User: The target is a bacterial adenine phosphoribosyltransferase.

Target sequence: MDLKDHIRTVPDFPKPGILFYDISTLLAHPAAWRECVNQLKTIIAPMKPDLLIGIESRGFLPAAPLALELGVGFTMVRKKGKLPGECISHEYDLEYGSDIVQIQADAVKPGQKVVILDDLLATGGTLRAAIELSQKVGADVAGAACIIELLGLGGRDGLNAPFHSLISYEI

Starting minibinder: MDRLMKLMMDVAADPRKEGQTKPAEAVEDLMKEYEEDMESGKMSKEETLKLYKKKFLVLLHQIMGGDLIAKVQ

The two are predicted to dock like this:
């Protein structure tokens, strides 16, 4: 099964001149979604993570079923203000300002081996920040993975962990 | 490049980003930088175009919020 056959393209969304790669058709297709999780498991199981980390919101989608497949839990990295309780923050720069990601202070035990998941790697800013935040709280970041990678934006460059993707598009 | 620049201006001018002038300023600054480099001759025009297309696409993805957005020519 080619997972790319299950990614719908939507022209002129959200604005004219944009071609949007829509993951909803992959998520809704039972066999394709199962195959997606199986391919992630094949890549990630050898790393023997103790915990997965999903980046909000669509990173939760691969992290949750994969955690069950591996017999581990998962925890969340979210933008500032979304998580309850005590949080640890990491600020990272954009071309025009900055953004903040957070993890709950008790989400990861020091030295715990983690793999970080998102649905998409584009510019890489959020994923890099999540890796650095996880390292800041004492995690052993064994790797990161996304379902979809956009090539040409340099997103995988400068990641402080091994990175894997299932599907790529050149833009 | 002209289509990409038009898109960047449309996105940066979105009125729903009230109180957020940084996207429009970033687009204008990058457009000025591009025009200067195209005139300077420090790189070939082909190299300049390739470099700035990448810079504009990075900025576009940051302005649009990091969702699954791609432009295919």
């Amino acid at each position: 099964m080619d997972l790319k056959d299950h990614i719908r393209t939507v022209p002129d969304f959200p604005k004219p001149g944009i071609l949007f790669y829509d993951i909803s058709t992959l998520l809704a297709h039972p066999a394709a979604w199962r195959e997606c999780v199986n391919q992630l498991k094949t890549i990630i199981a050898p790393m023997k993570p103790d915990l997965l980390i999903g980046i909000e919101s669509r990173g939760f989608l691969p992290a949750a079923p994969l955690a069950l497949e591996l017999g581990v839990g998962f925890t969340m990295v979210r933008k500032k203000g979304k998580l309850p309780g005590e949080c640890i923050s990491h600020e990272y720069d954009l071309e025009y300002g900055s953004d903040i990601v957070q993890i709950q202070a008790d989400a990861v035990k020091p030295g715990q081996k983690v793999v970080i998941l998102d649905d998409l790697l584009a510019t890489g800013g959020t994923l890099r920040a999540a890796i650095e935040l996880s390292q800041k709280v004492g995690a052993d970041v064994a790797g990161a993975a996304c379902i979809i990678e956009l090539l040409g934006l340099g997103g995988r460059d400068g990641l402080n962990a091994p990175f894997h993707s299932l599907i790529s598009y050149e833009i | 490049m002209d289509r990409l620049m038009k898109l960047m201006m449309d996105v940066a001018a979105d009125p729903r980003k009230e109180g957020q002038t940084k996207p429009a300023e970033a687009v204008e600054d990058l457009m000025k930088e591009y025009e200067e480099d195209m005139e300077s001759g420090k790189m070939s025009k082909e190299e300049t175009l390739k470099l700035y297309k990448k810079k504009f696409l990075v900025l576009l993805h940051q302005i649009m919020g990091g969702d699954l957005i791609a432009k295919v020519q």

The structures and binding effects discussed here, however plausible, are computed rather than measured. Would you keep or drop a variant that changes binder Gln62 to Ile?

Model: Either way; predicted binding hardly shifts. In the binder's third helix, Gln62 rests against target Leu94 and Glu95 and hydrogen-bonds with Glu95 and Tyr96. Ile loses those bonds but packs against Glu95 and Tyr96, which may compensate. The starting design remains the parent sequence.

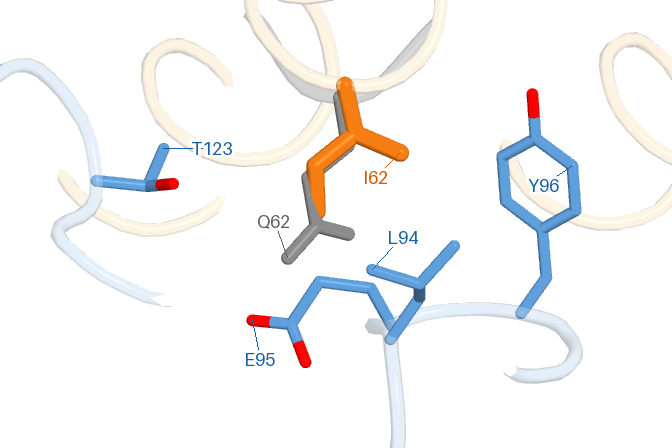
Binder Gln62 to Ile, with the old side chain gray, the new one orange, and target Leu94, Glu95, Tyr96 and Thr123 blue. In every panel, a dashed line is a polar contact in that particular model; a bond that most other predictions lack is treated as absent in the text.

User: Does Leu68 to Phe make a better binder than the parent sequence?

Model: Yes, it is predicted to bind better. This binder loop residue trades target Tyr21, Leu120 and Ile148 for Pro14 and Ile18, a nonpolar patch that plausibly suits a flat ring. Binder Ala70 also picks up target Phe20, and binder Arg16 no longer sits near the like charge of target Lys15. Phe68 carries forward.

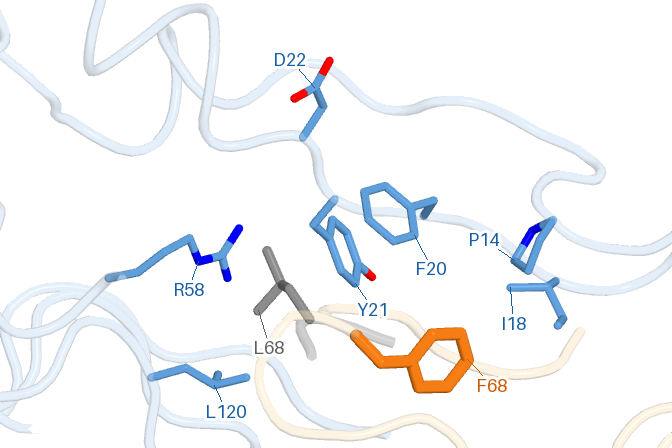
Binder Leu68 to Phe, with target Pro14, Ile18, Phe20, Tyr21 and Leu120.

User: Should Arg3 to Tyr be avoided?

Model: Not necessarily; it is computed to be neutral. Arg3, in the binder's first helix, has no steady target partner at this stage. Tyr touches target Gly17 and hydrogen-bonds to the backbone of Pro16, but these contacts apparently add little. The parent sequence keeps Arg3.

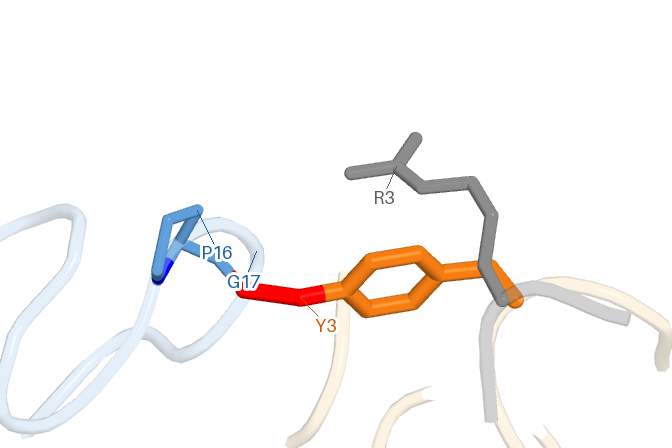
Binder Arg3 to Tyr, with target Pro16 and Gly17.

User: True or false: the variant with Pro15 to Ala and Glu36 to Ala binds less tightly than the parent sequence.

Model: False; it is predicted to bind far more tightly. Neither binder position has a steady target contact before or after. Alanine favors helices, so it may settle the first and second helices, where these residues sit. Elsewhere, binder Asp14 gains a salt bridge to target Lys15, and the third helix rearranges its contacts, bringing binder Leu57 against target Ile171 and binder Val58 against target Glu95. Neither swap can be credited alone, and both carry forward.

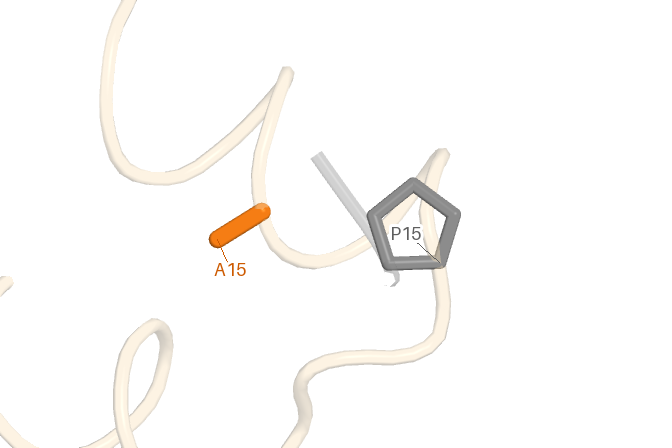
Binder Pro15 to Ala, with the old binder laid onto the new pose and no target residue near enough to draw.

User: Would you keep or drop Phe56 to Met?

Model: Keep it; modelled binding improves. Neither side chain at this third-helix position steadily touches the target, although binder Met64 gains contact with target Pro14. Flexible methionine may let the helix seat differently, but direct contacts do not explain the gain. Met56 joins the parent sequence.

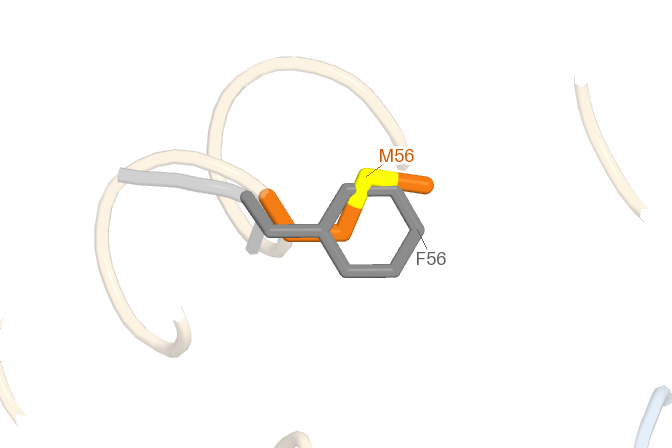
Binder Phe56 to Met, with no target residue near enough to draw.

User: Is the variant with Phe68 to Leu and Ala70 to Met a better binder?

Model: No, it is predicted to be poorer. Binder Phe68 now lies against target Pro14, Ile18 and Phe20, whereas Leu reaches only Phe20. On the binder's strand, position 70 switches from target Phe20 to Ile18, and binder Asp67 loses its salt bridge to target Arg58. Either swap could be unsettling this segment, and neither is kept.

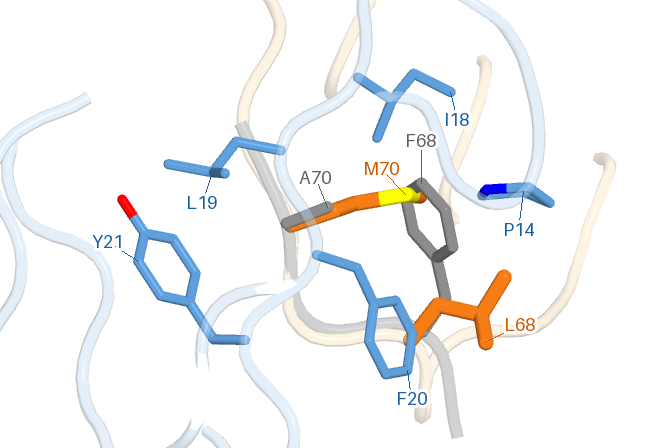
Binder Phe68 to Leu and Ala70 to Met, with target Pro14, Ile18, Leu19, Phe20 and Tyr21.

User: Should Gln62 to Met together with Ile69 to Glu be avoided?

Model: Yes, predicted binding drops sharply. Binder Met62 still packs against target Leu94 and Tyr96 but lacks glutamine's side-chain hydrogen bonds. In the binder's loop, Ile69 nestles against target Tyr21, Leu120 and Ile148. Glu loses Ile148 and, despite a salt bridge to target Arg58, approaches the negative target Asp119. Charge in this largely nonpolar site is a likely cost, though the swaps are not separated. The parent sequence stands.

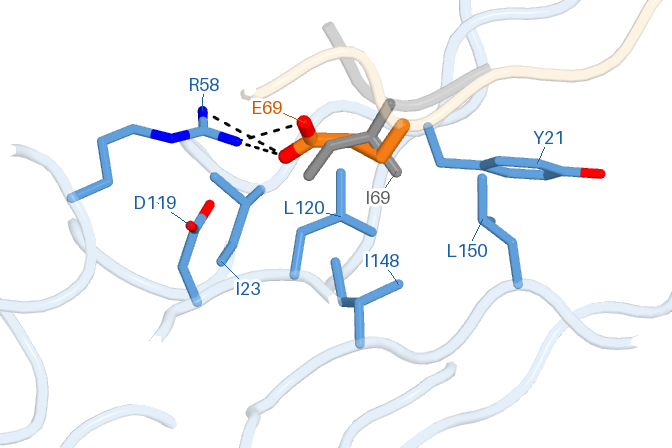
Binder Ile69 to Glu, with target Tyr21, Arg58, Asp119, Leu120 and Ile148.

User: True or false: Ala26 to Ser weakens binding.

Model: True; the variant is expected to bind far less tightly. Ala26, in the binder's second helix, sits against target Tyr96, while Ser only grazes Glu95 and Tyr96. Binder Lys54 and Leu57 also lose target Ile171. A polar hydroxyl may fit poorly where a methyl group meets the ring, shifting the wider interface. Ala26 stays.

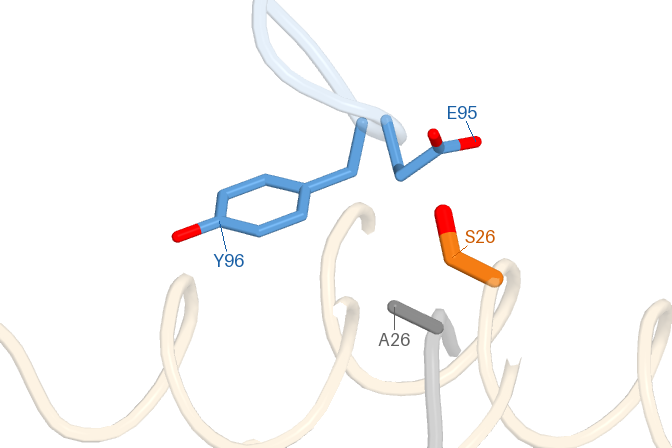
Binder Ala26 to Ser, with target Glu95 and Tyr96.

User: Would you keep or drop Leu59 to Met?

Model: Drop it; predicted binding suffers. From the binder's third helix, both side chains touch target Glu95 and Tyr96, so the contacts do not explain the loss. Branched leucine may simply fill the space better than the more flexible methionine.

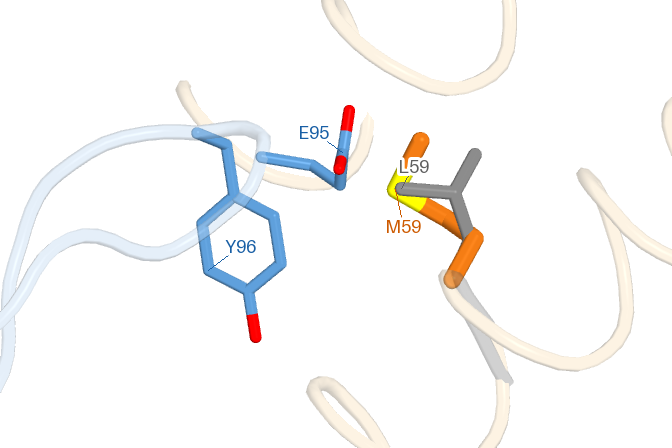
Binder Leu59 to Met, with target Glu95 and Tyr96.

User: Do Ile63 to Trp and Phe68 to Tyr together make a better binder?

Model: No, the variant is predicted to be far poorer. Ile63, in the binder's third helix, packs against target Tyr96, whereas Trp makes only a backbone hydrogen bond to it. Binder Tyr68 retains target Phe20 but loses Pro14 and Ile18. The added bulk, the new hydroxyl or both may spoil the fit. Neither swap is kept.

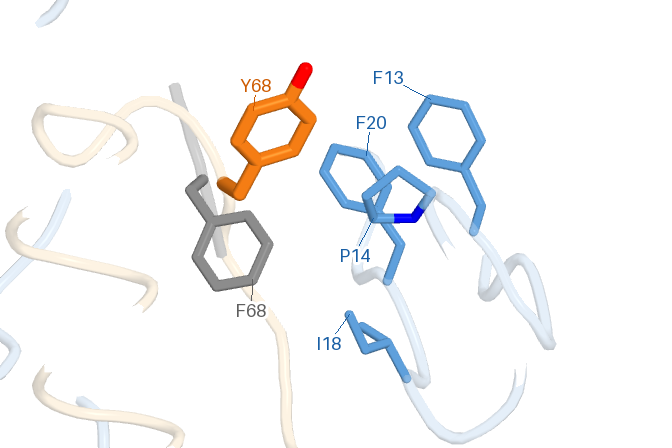
Binder Phe68 to Tyr, with target Phe13, Pro14, Ile18 and Phe20.

User: Should Ala70 to Lys be avoided?

Model: Yes, computed binding falls steeply. Binder Ala70 tucks against target Phe20, but Lys meets target Ile18 instead, as Met does. Binder Phe68 loses its own contact with Ile18, and binder Lys71 stops packing against target Leu19. This suggests that a long side chain here crowds its neighbors. Ala70 stays.

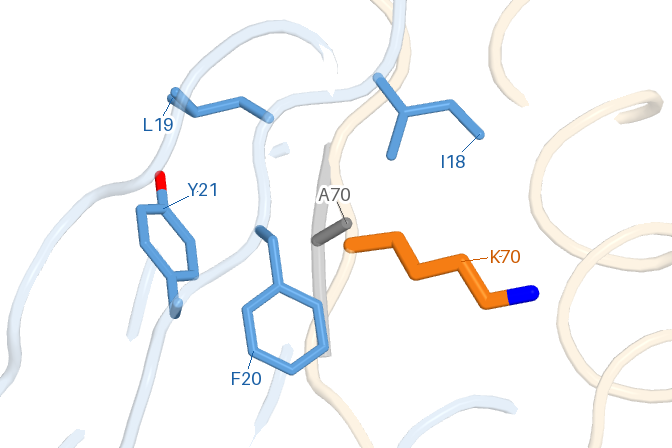
Binder Ala70 to Lys, with target Ile18, Leu19, Phe20 and Tyr21.

User: True or false: the Ile63 to Leu variant binds less tightly than the parent sequence.

Model: False; predicted binding is roughly equal. Binder Ile63 rests on target Tyr96 and Leu only brushes it, so looser contact seems tolerable with a nonpolar side chain of the same size. The parent sequence keeps Ile63.

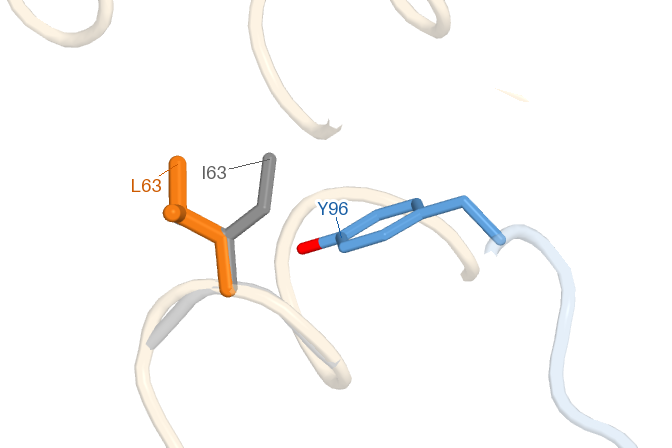
Binder Ile63 to Leu, with target Tyr96.

User: Would you keep or drop Lys54 to Arg combined with His61 to Tyr?

Model: Drop the pair; modelled binding weakens. Both sit in the binder's third helix. Arg54 keeps lysine's contacts with target Leu153 and Ile171 and adds hydrogen bonds to the backbones of Gly152 and Ile171. Binder Tyr61 keeps histidine's contact with target Ala122 and adds Leu120. These gains leave the decline unexplained, and neither swap can be singled out.

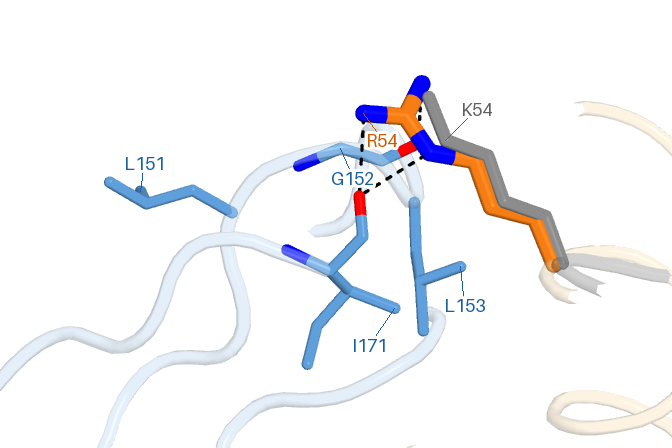
Binder Lys54 to Arg, with target Leu151, Gly152, Leu153 and Ile171.

User: Is the variant with Ile69 to Glu and Lys71 to Val a better binder?

Model: No, it is expected to be much poorer. On the binder's strand, Val71 preserves lysine's backbone pairing with target Leu19 and its packing partners, adding target Leu150. Binder Glu69 again bridges to target Arg58, loses Ile148 and sits near Asp119. Both variants containing Glu69 fare badly, which casts suspicion on it, although it never appears alone. Neither swap is kept.

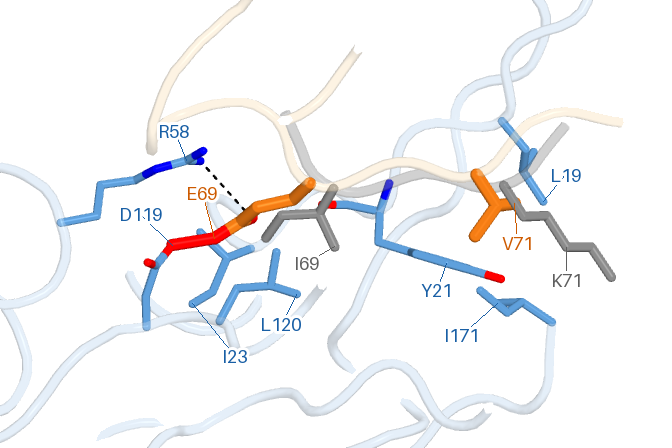
Binder Ile69 to Glu and Lys71 to Val, with target Leu19, Tyr21, Arg58, Asp119, Leu120 and Ile171.

User: Should Met64 to Val be avoided?

Model: Yes, predicted binding drops. Met64 reaches from the binder's third helix to target Pro14, while Val has no steady target contact. Valine is probably too short, and it is also less suited to helices. Met64 stays.

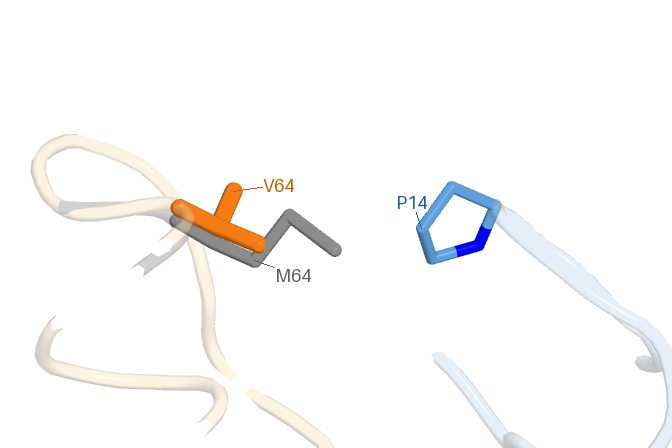
Binder Met64 to Val, with target Pro14.

User: Which sequence is best overall?

Model: The one carrying Pro15 to Ala, Glu36 to Ala, Phe56 to Met and Leu68 to Phe. It is predicted to bind far better than the start, with a confidently modelled interface.

Final sequence: MDRLMKLMMDVAADARKEGQTKPAEAVEDLMKEYEADMESGKMSKEETLKLYKKKMLVLLHQIMGGDFIAKVQ

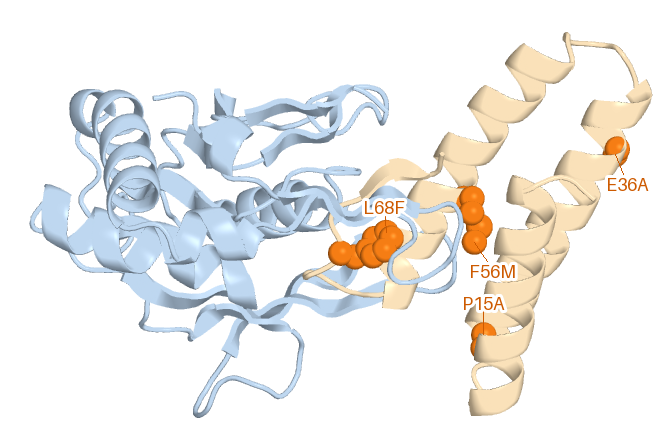
The whole final complex, with the target pale blue, the binder pale orange and the side chains that differ from the start as orange spheres.

User: What does this target want from a binder?

Model: The predictions favor close nonpolar packing around target Tyr96, with a small Ala at binder position 26, Leu at 59, and Ile or Leu at 63. Binder Gln62 hydrogen-bonds to the target backbone there, though Ile does about as well in the starting design.

They also favor a long Met at binder position 64 to reach target Pro14, Phe at 68 across target Pro14, Ile18 and Phe20, and a small Ala at 70 against that same Phe20. Binder Ile69 supplies nonpolar packing and backbone pairing with target Tyr21, while binder Lys71 pairs with target Leu19. Away from the interface, they favor binder Met56 and the combination of Ala15 and Ala36.

They argue against a hydroxyl at binder position 26, Met at 59, a short Val at 64, long side chains at 70 and probably negative charge at 69. Extra hydrogen bonds or salt bridges do not by themselves guarantee better predicted binding.